# Fitting a nanobody to a GNAT family N-acetyltransferase

The site on this Bacillales enzyme posed a mixed chemical problem. A strand and loop offered greasy side chains interleaved with exposed backbone, while a nearby helix presented glutamate and histidine. A binder had to cover nonpolar surface without leaving polar groups unpartnered.

Target sequence: MRKNYEIKVAETAEEIREALRLRNDVFVKEQKLFPQSDQDEHDEKAIFINAWSKKADRLAGTVRCYEDPEKSGIWWGGRLAVEEQFRIKGVGVYLIRAAVDEVTKQKAARFLATVQKENIRLFSKLGWVPCGEGLLMYGVPHQTMEMKLYEQAKAT

Starting nanobody: QVQLVESGGGLVQAGGSLRLSCAASGSTFSKYDMGWYRQAPGKQRDFLAVISSFGITNYADSVKGRFTISRDNAKNTAYLQMNSLKVEDTAVYYCAANNPSYPSSQYWGQGTQVTVSS

Folding the sequences together gives this model.
Amino acid sequence: MRKNYEIKVAETAEEIREALRLRNDVFVKEQKLFPQSDQDEHDEKAIFINAWSKKADRLAGTVRCYEDPEKSGIWWGGRLAVEEQFRIKGVGVYLIRAAVDEVTKQKAARFLATVQKENIRLFSKLGWVPCGEGLLMYGVPHQTMEMKLYEQAKAT
Amino acid sequence: QVQLVESGGGLVQAGGSLRLSCAASGSTFSKYDMGWYRQAPGKQRDFLAVISSFGITNYADSVKGRFTISRDNAKNTAYLQMNSLKVEDTAVYYCAANNPSYPSSQYWGQGTQVTVSS
Repeated sequence: MRKNYEIKVAETAEEIREALRLRNDVFVKEQKLFPQSDQDEHDEKAIFINAWSKKADRLAGTVRCYEDPEKSGIWWGGRLAVEEQFRIKGVGVYLIRAAVDEVTKQKAARFLATVQKENIRLFSKLGWVPCGEGLLMYGVPHQTMEMKLYEQAKAT
Repeated sequence: QVQLVESGGGLVQAGGSLRLSCAASGSTFSKYDMGWYRQAPGKQRDFLAVISSFGITNYADSVKGRFTISRDNAKNTAYLQMNSLKVEDTAVYYCAANNPSYPSSQYWGQGTQVTVSS
């Protein structure tokens, strides 16, 4: 199943535009969390990671990660969007793991994400732990979660 | 930084209505998601309602159709209109605020007591 997808950091303007288009489809059109665009100031310096379906020859999912502009060494993952027909194929898991690998390469001190309630169990199964209280974000309650990057018990 | 002050709590009979207010100070209110939670004795603080800076709302299933969240950015105030109140709605009600662009700790008010009598 993993071999059906190419997971890589977006490097071209077109690859980033495709990621932003998928985010718009998911967060604006489907989930209606934003009236027109889910883009924010963090997109300019974010690392985008894309999952390409080899079989369908198109973008299946995307995630971003970025360093907190005020807290050096603190990285945030977010904007995880998976195209509807690929959601039962494990693409979200591949993207989350790729984001962890990428921020580790960036030598992040901490890696955090704000996670909607329906995804908390999935993130917990992947080794993320709750960090702090729930947050109100874009009209939806979220839970901040952390991936412990450097613990000895990293049994991947 | 943001300070939040709730008001409008009190004693009300079951089936009645109450409107809570949350006045915000010390920051740009229009950038914040505003929400309401409640906590009964010995229980966890429960999410009730949220309104985004864009006016998008969501509700806990337990209060859908009975509670309405709104905001007045000119007055830096969020509201919770509570209708068809039940004894089970008895709790301390807390206002919360968060800036989604900078996901730091959420700000909380001190709480206001709502008591629903049968």

Numbering runs sequentially along each chain rather than by an antibody scheme. All structures and effects described here were computed, not measured. Each variant was built on, and compared with, the best design so far.

## p.Asp33Arg and p.Asn58Ser

The binder's Asp33, in CDR1, lay against target Leu136, Met137 and Tyr138 and hydrogen-bonded to the backbone of Tyr138 and Gly139. Asn58, in CDR2, also bonded to Gly139's backbone. Substituting both was predicted to be very harmful, and no reliable binding mode emerged. Arginine probably could not replace a compact hydrogen-bond acceptor, although serine may have contributed.

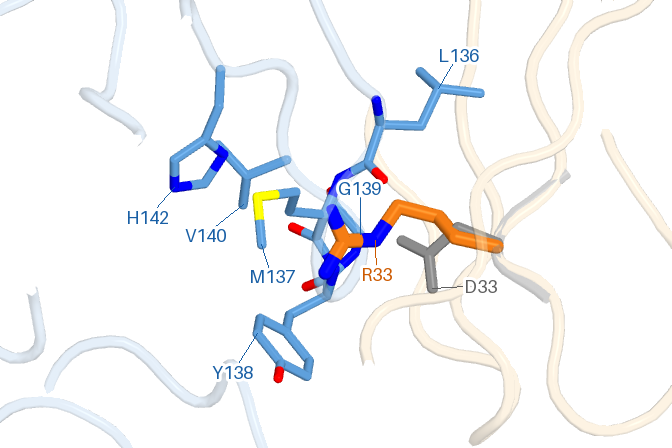
The p.Asp33Arg variant overlaid on the earlier pose near target Leu136 to Val140, with the old side chain gray, the new one orange and target residues blue. Only one of the repeated predictions is pictured each time, with dashes for its possible hydrogen bonds; a bond that most other predictions lack is treated as absent in the text.

## p.Tyr102Trp

Tyr102, in the binder's CDR3, formed a hydrogen bond with target Glu41. The tryptophan variant ranked far lower and could not be placed with confidence. Tryptophan is bulkier and lacks the hydroxyl, so aromatic character alone was apparently insufficient.

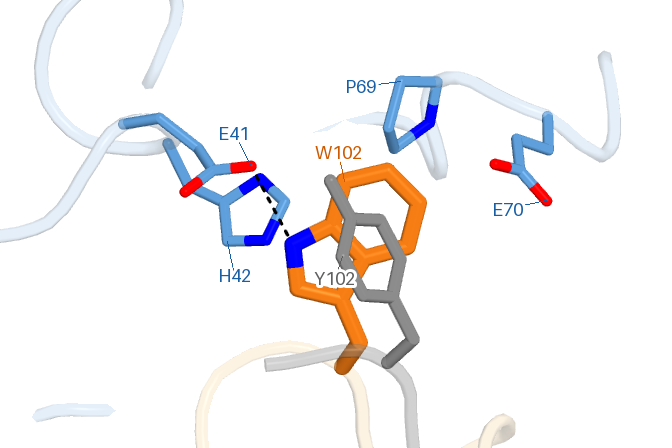
Position 102 with p.Tyr102Trp, beside target Glu41, His42, Pro69 and Glu70.

## p.Asn58Tyr and p.Gln106Phe

Alongside another change to Asn58, the partner of target Gly139, this variant replaced CDR3's Gln106, which contacted target Leu135 and Leu136 and bonded to the backbone of Gly134 and Leu136. It ranked lower, with an uncertain pose. Phenylalanine cannot make glutamine's side-chain hydrogen bonds, but tyrosine's bulk could also have been responsible.

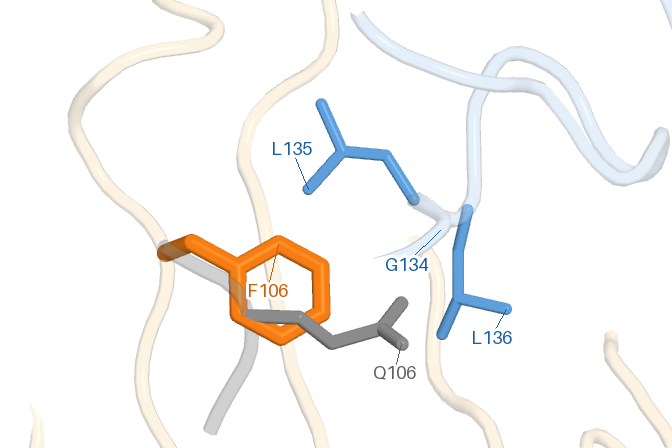
The p.Gln106Phe substitution next to target Gly134, Leu135 and Leu136.

## p.Pro100Leu

The ring of CDR3's Pro100 rested on target Met137 and Tyr138. Leucine was predicted to be highly harmful, leaving no dependable model of the complex. Both residues are nonpolar, which suggested that proline's compact shape or its restraint of the loop mattered.

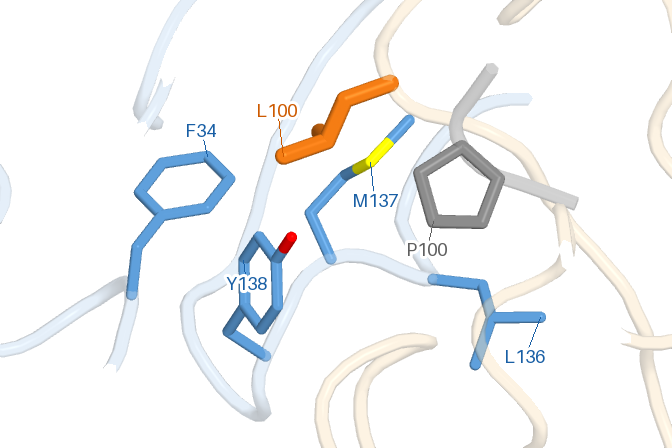
A view of p.Pro100Leu with target Phe34, Leu136, Met137 and Tyr138.

## p.Ile56Val and p.Asn58Thr

In the binder's CDR2, Ile56 touched target Leu33, and Asn58 bonded to the Gly139 backbone. This pair of substitutions was predicted to be helpful, and both were carried forward.

Val56 now met Gly139, while Thr58 kept the backbone bond and added contact with Pro141. The binder's Val50 also reached target Val140. Threonine offers a hydroxyl and a methyl group, a plausible match for exposed backbone beside proline, though neither substitution was tested alone.

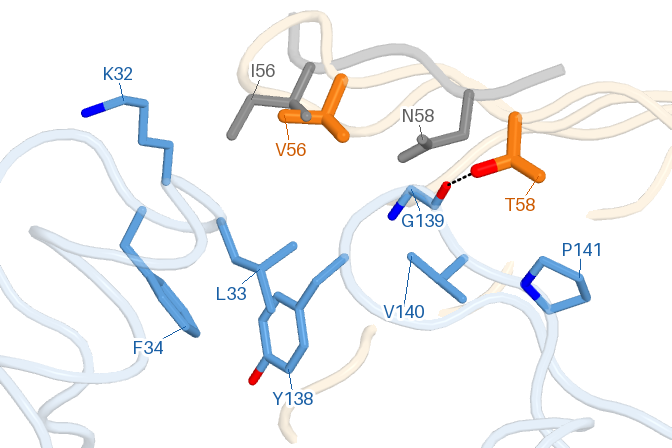
The p.Ile56Val and p.Asn58Thr pair near target Leu33, Gly139, Val140 and Pro141.

## p.Ser104Gly

Ser104, in the binder's CDR3, only grazed target Lys71. Removing its side chain was predicted to be harmless but brought no gain, so it was not adopted here. Glycine made no consistent target contact, as expected of a peripheral position.

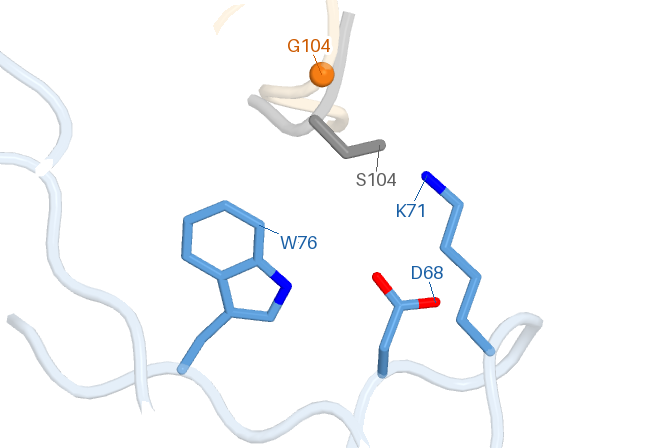
The p.Ser104Gly substitution with target Asp68, Lys71 and Trp76.

## p.Phe54Leu and p.Pro103Lys

CDR2's Phe54 lay on target Phe34 and Pro35, while CDR3's Pro103 nestled against Trp76, Thr114 and Met137. The double variant ranked lower.

Leu54 retained its partners, but Lys103 kept only Trp76, and the neighboring Tyr102 lost hold of target Glu41 and His42. This pointed toward a CDR3 disturbed by losing proline, without clearing leucine of a role.

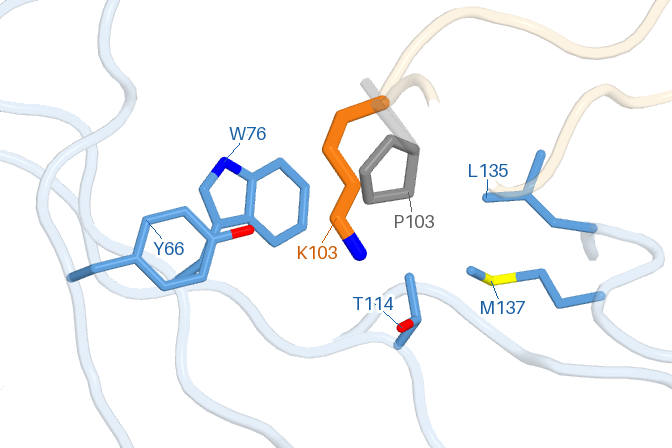
Position 103 with p.Pro103Lys, near target Trp76, Thr114 and Met137.

## p.Asp33Asn

This substitution kept the size of the binder's Asp33, which bonded to the Tyr138 and Gly139 backbone, but removed its charge. The predicted effect was severely harmful.

Asn33 contacted only target Leu136, bonding to its backbone instead. Binder Asn98 lost its own bond there, Pro100 left Met137, and Ser101 replaced Tyr102 as Glu41's hydrogen-bond partner. Asparagine turns an acceptor oxygen into a donor group, so the target loop probably needed a carboxylate, consistent with the arginine variant.

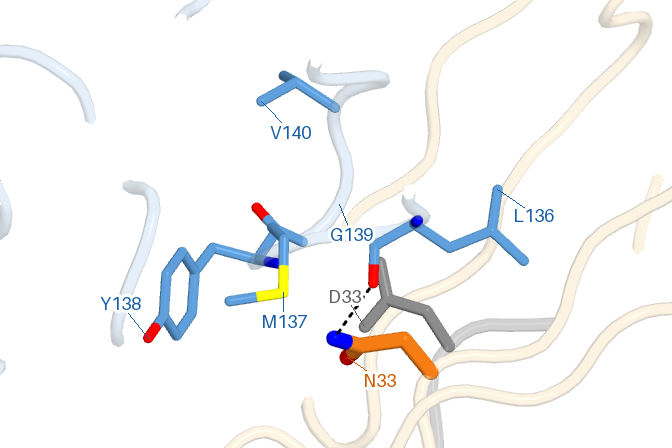
The p.Asp33Asn substitution beside target Leu136 to Val140.

## p.Ser101Arg and p.Ser104Gly

In CDR3, Ser101 bonded through its backbone to target His42, and Ser104 skimmed Lys71. Together these substitutions ranked higher, and both entered the best design so far.

Arg101 preserved the backbone bond, touched Asp40 and formed a salt bridge with Glu41, while Gly104 merely brushed Leu135. Because glycine alone had been neutral, the gain probably came from arginine complementing this acidic patch.

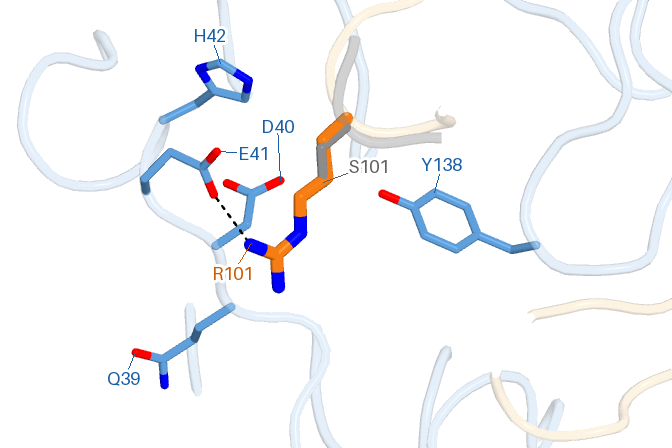
The p.Ser101Arg substitution near target Asp40, Glu41 and His42.

## p.Pro100Arg

The binder's Pro100, seated on target Met137 and Tyr138, was next exchanged for a long, charged residue. The variant ranked much lower and had no convincing pose. As with leucine, a larger side chain and a freer backbone probably fitted poorly.

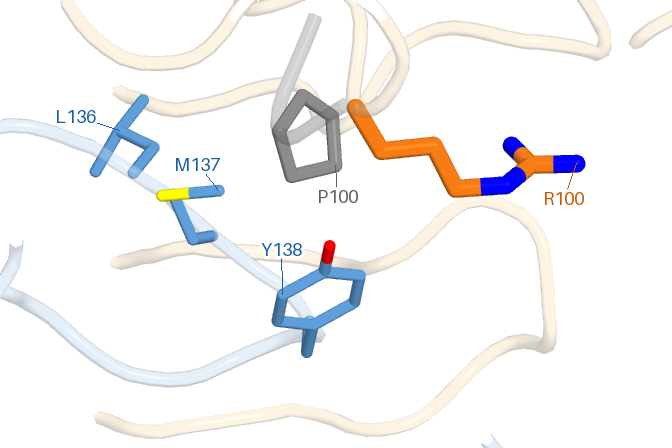
A view of p.Pro100Arg with target Leu136, Met137 and Tyr138.

## p.Gln106Asp

Besides its contacts along target Gly134 to Leu136, the binder's Gln106 by now made a backbone hydrogen bond to Glu133. Aspartate was predicted to be very harmful, and the binding mode became uncertain. It is shorter, lacks a side-chain donor and might repel Glu133. Like phenylalanine, it could not reproduce glutamine's amide.

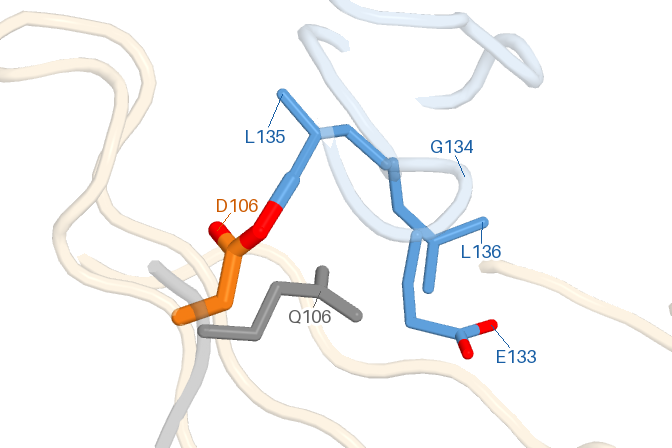
The p.Gln106Asp substitution alongside target Glu133 to Leu136.

## p.Val50Ile and p.Arg101His

CDR2's Val50 touched target Leu136, Gly139 and Val140, and CDR3's Arg101 paired with Glu41. Changing both left the variant ranked far lower.

Ile50 kept the same partners. His101 hydrogen-bonded to Glu41, but the salt bridge and His42 bond disappeared. Binder Asp33, Thr58 and Asn98 also lost packing against Tyr138, Pro141 and Leu135, respectively. Lost charge pairing, crowding by isoleucine, or both could have been responsible.

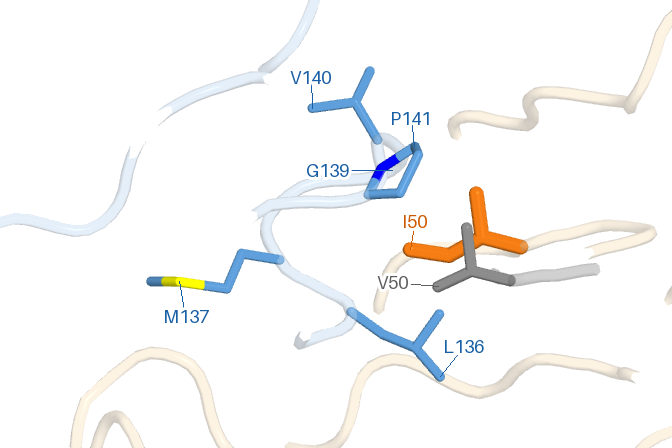
The p.Val50Ile substitution among target Leu136, Gly139, Val140 and Pro141.

## p.Tyr102Asn and p.Ser105Asn

Within CDR3, Tyr102 bonded to target Glu41 and leaned on it and His42, whereas Ser105 scarcely met Glu133. The combination was predicted to be strongly harmful.

Asn102 only brushed Glu70, and Asn105 only brushed Lys71. The likelier cause was losing tyrosine's well-placed ring and hydroxyl, although the change at 105 was not isolated.

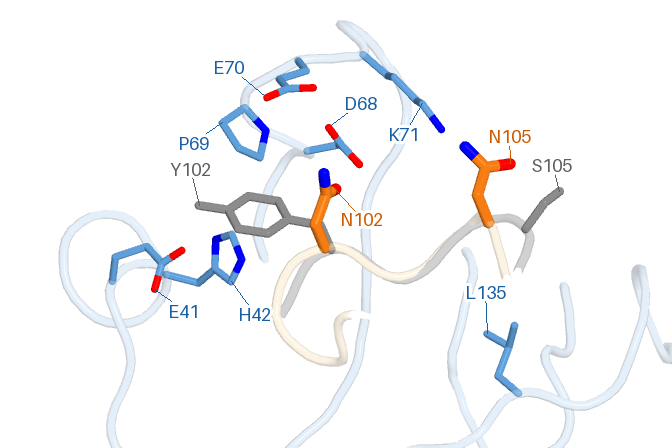
The p.Tyr102Asn and p.Ser105Asn pair with target Glu41, His42, Glu70 and Lys71.

## p.Met34Arg

Met34, in the binder's CDR1, had only marginal contact with target Leu136. Arginine was predicted to be helpful and was retained. Its contact with Leu136 was equally faint, so the interface did not explain the gain. This position usually faces a nanobody's core, where a charge would warrant checking the fold.

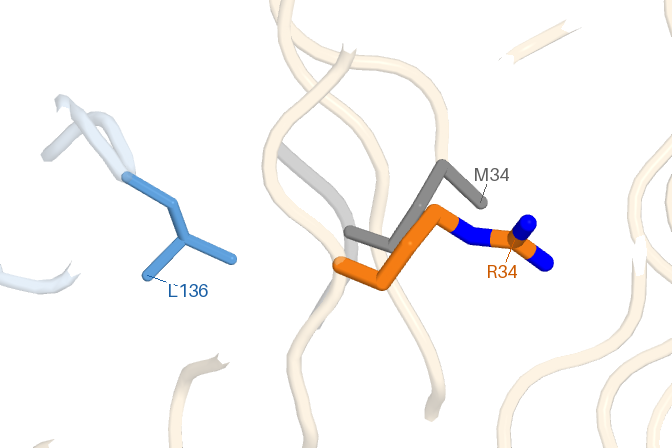
The p.Met34Arg substitution near target Leu136.

## p.Asn98Trp and p.Tyr102His

CDR3's Asn98 lay against target Leu135 and Leu136 and bonded to the latter's backbone, while Tyr102 engaged Glu41 and His42. This variant ranked far lower, with no trustworthy pose. Tryptophan may have crowded the strand, and histidine may have failed to reproduce tyrosine's reach; their effects could not be separated.

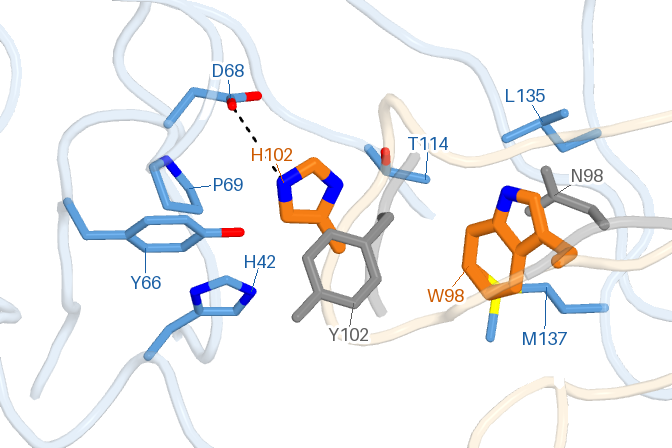
The p.Asn98Trp and p.Tyr102His pair near target His42, Leu135 and Met137.

## p.Asn98Gly

Here the binder's Asn98, partner of target Leu135 and Leu136, lost its side chain altogether. That was predicted to be very harmful.

Gly98 hardly touched Leu136. Binder Asp33 gained a bond to Met137's backbone, but Gln106 lost its bond to Glu133. With the tryptophan variant, this suggested that the strand suited a modestly sized polar side chain.

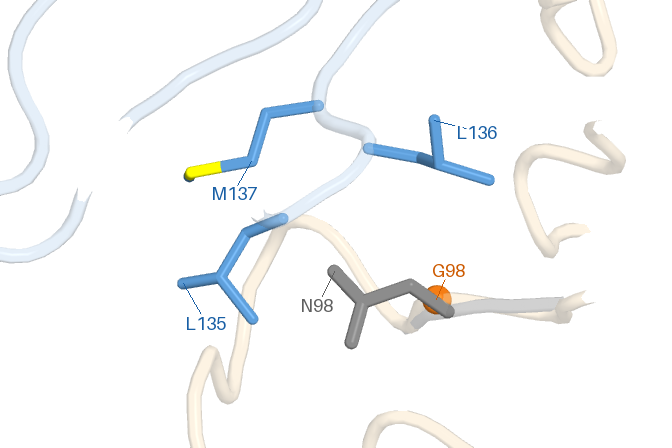
The p.Asn98Gly substitution beside target Leu135, Leu136 and Met137.

## What the predictions favor

The best design overall carried p.Met34Arg, p.Ile56Val, p.Asn58Thr, p.Ser101Arg and p.Ser104Gly. It ranked far higher than the starting nanobody and had a confidently predicted interface, in which Val56 touched target Leu33.

Final sequence: QVQLVESGGGLVQAGGSLRLSCAASGSTFSKYDRGWYRQAPGKQRDFLAVISSFGVTTYADSVKGRFTISRDNAKNTAYLQMNSLKVEDTAVYYCAANNPRYPGSQYWGQGTQVTVSS

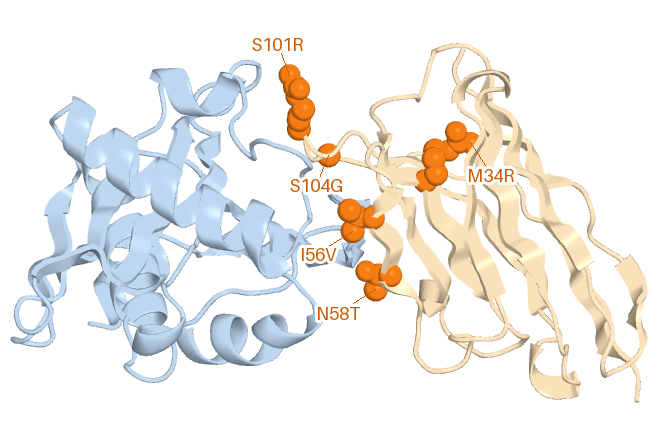
The whole final complex, with the target pale blue, the binder pale orange and side chains that differ from the start as orange spheres.

Above all, the predictions favored satisfying the target's backbone from Gly134 to Gly139, using a carboxylate at binder position 33, amides at 98 and 106, and a small polar residue such as threonine at 58. Prolines at 100 and 103 suited the surface around target Met137, while binder Tyr37, Phe47 and Val50 covered Leu136. At target Glu41 and His42, the preferred partners were a positively charged Arg101 and the ring and hydroxyl of Tyr102.

Position 104 tolerated losing its side chain, and the benefit of Arg34 remained unexplained. The changes to avoid, by these predictions, were neutralizing Asp33, replacing the CDR3 prolines or Tyr102, and altering the reach or hydrogen-bonding pattern of the amides that read the target's backbone.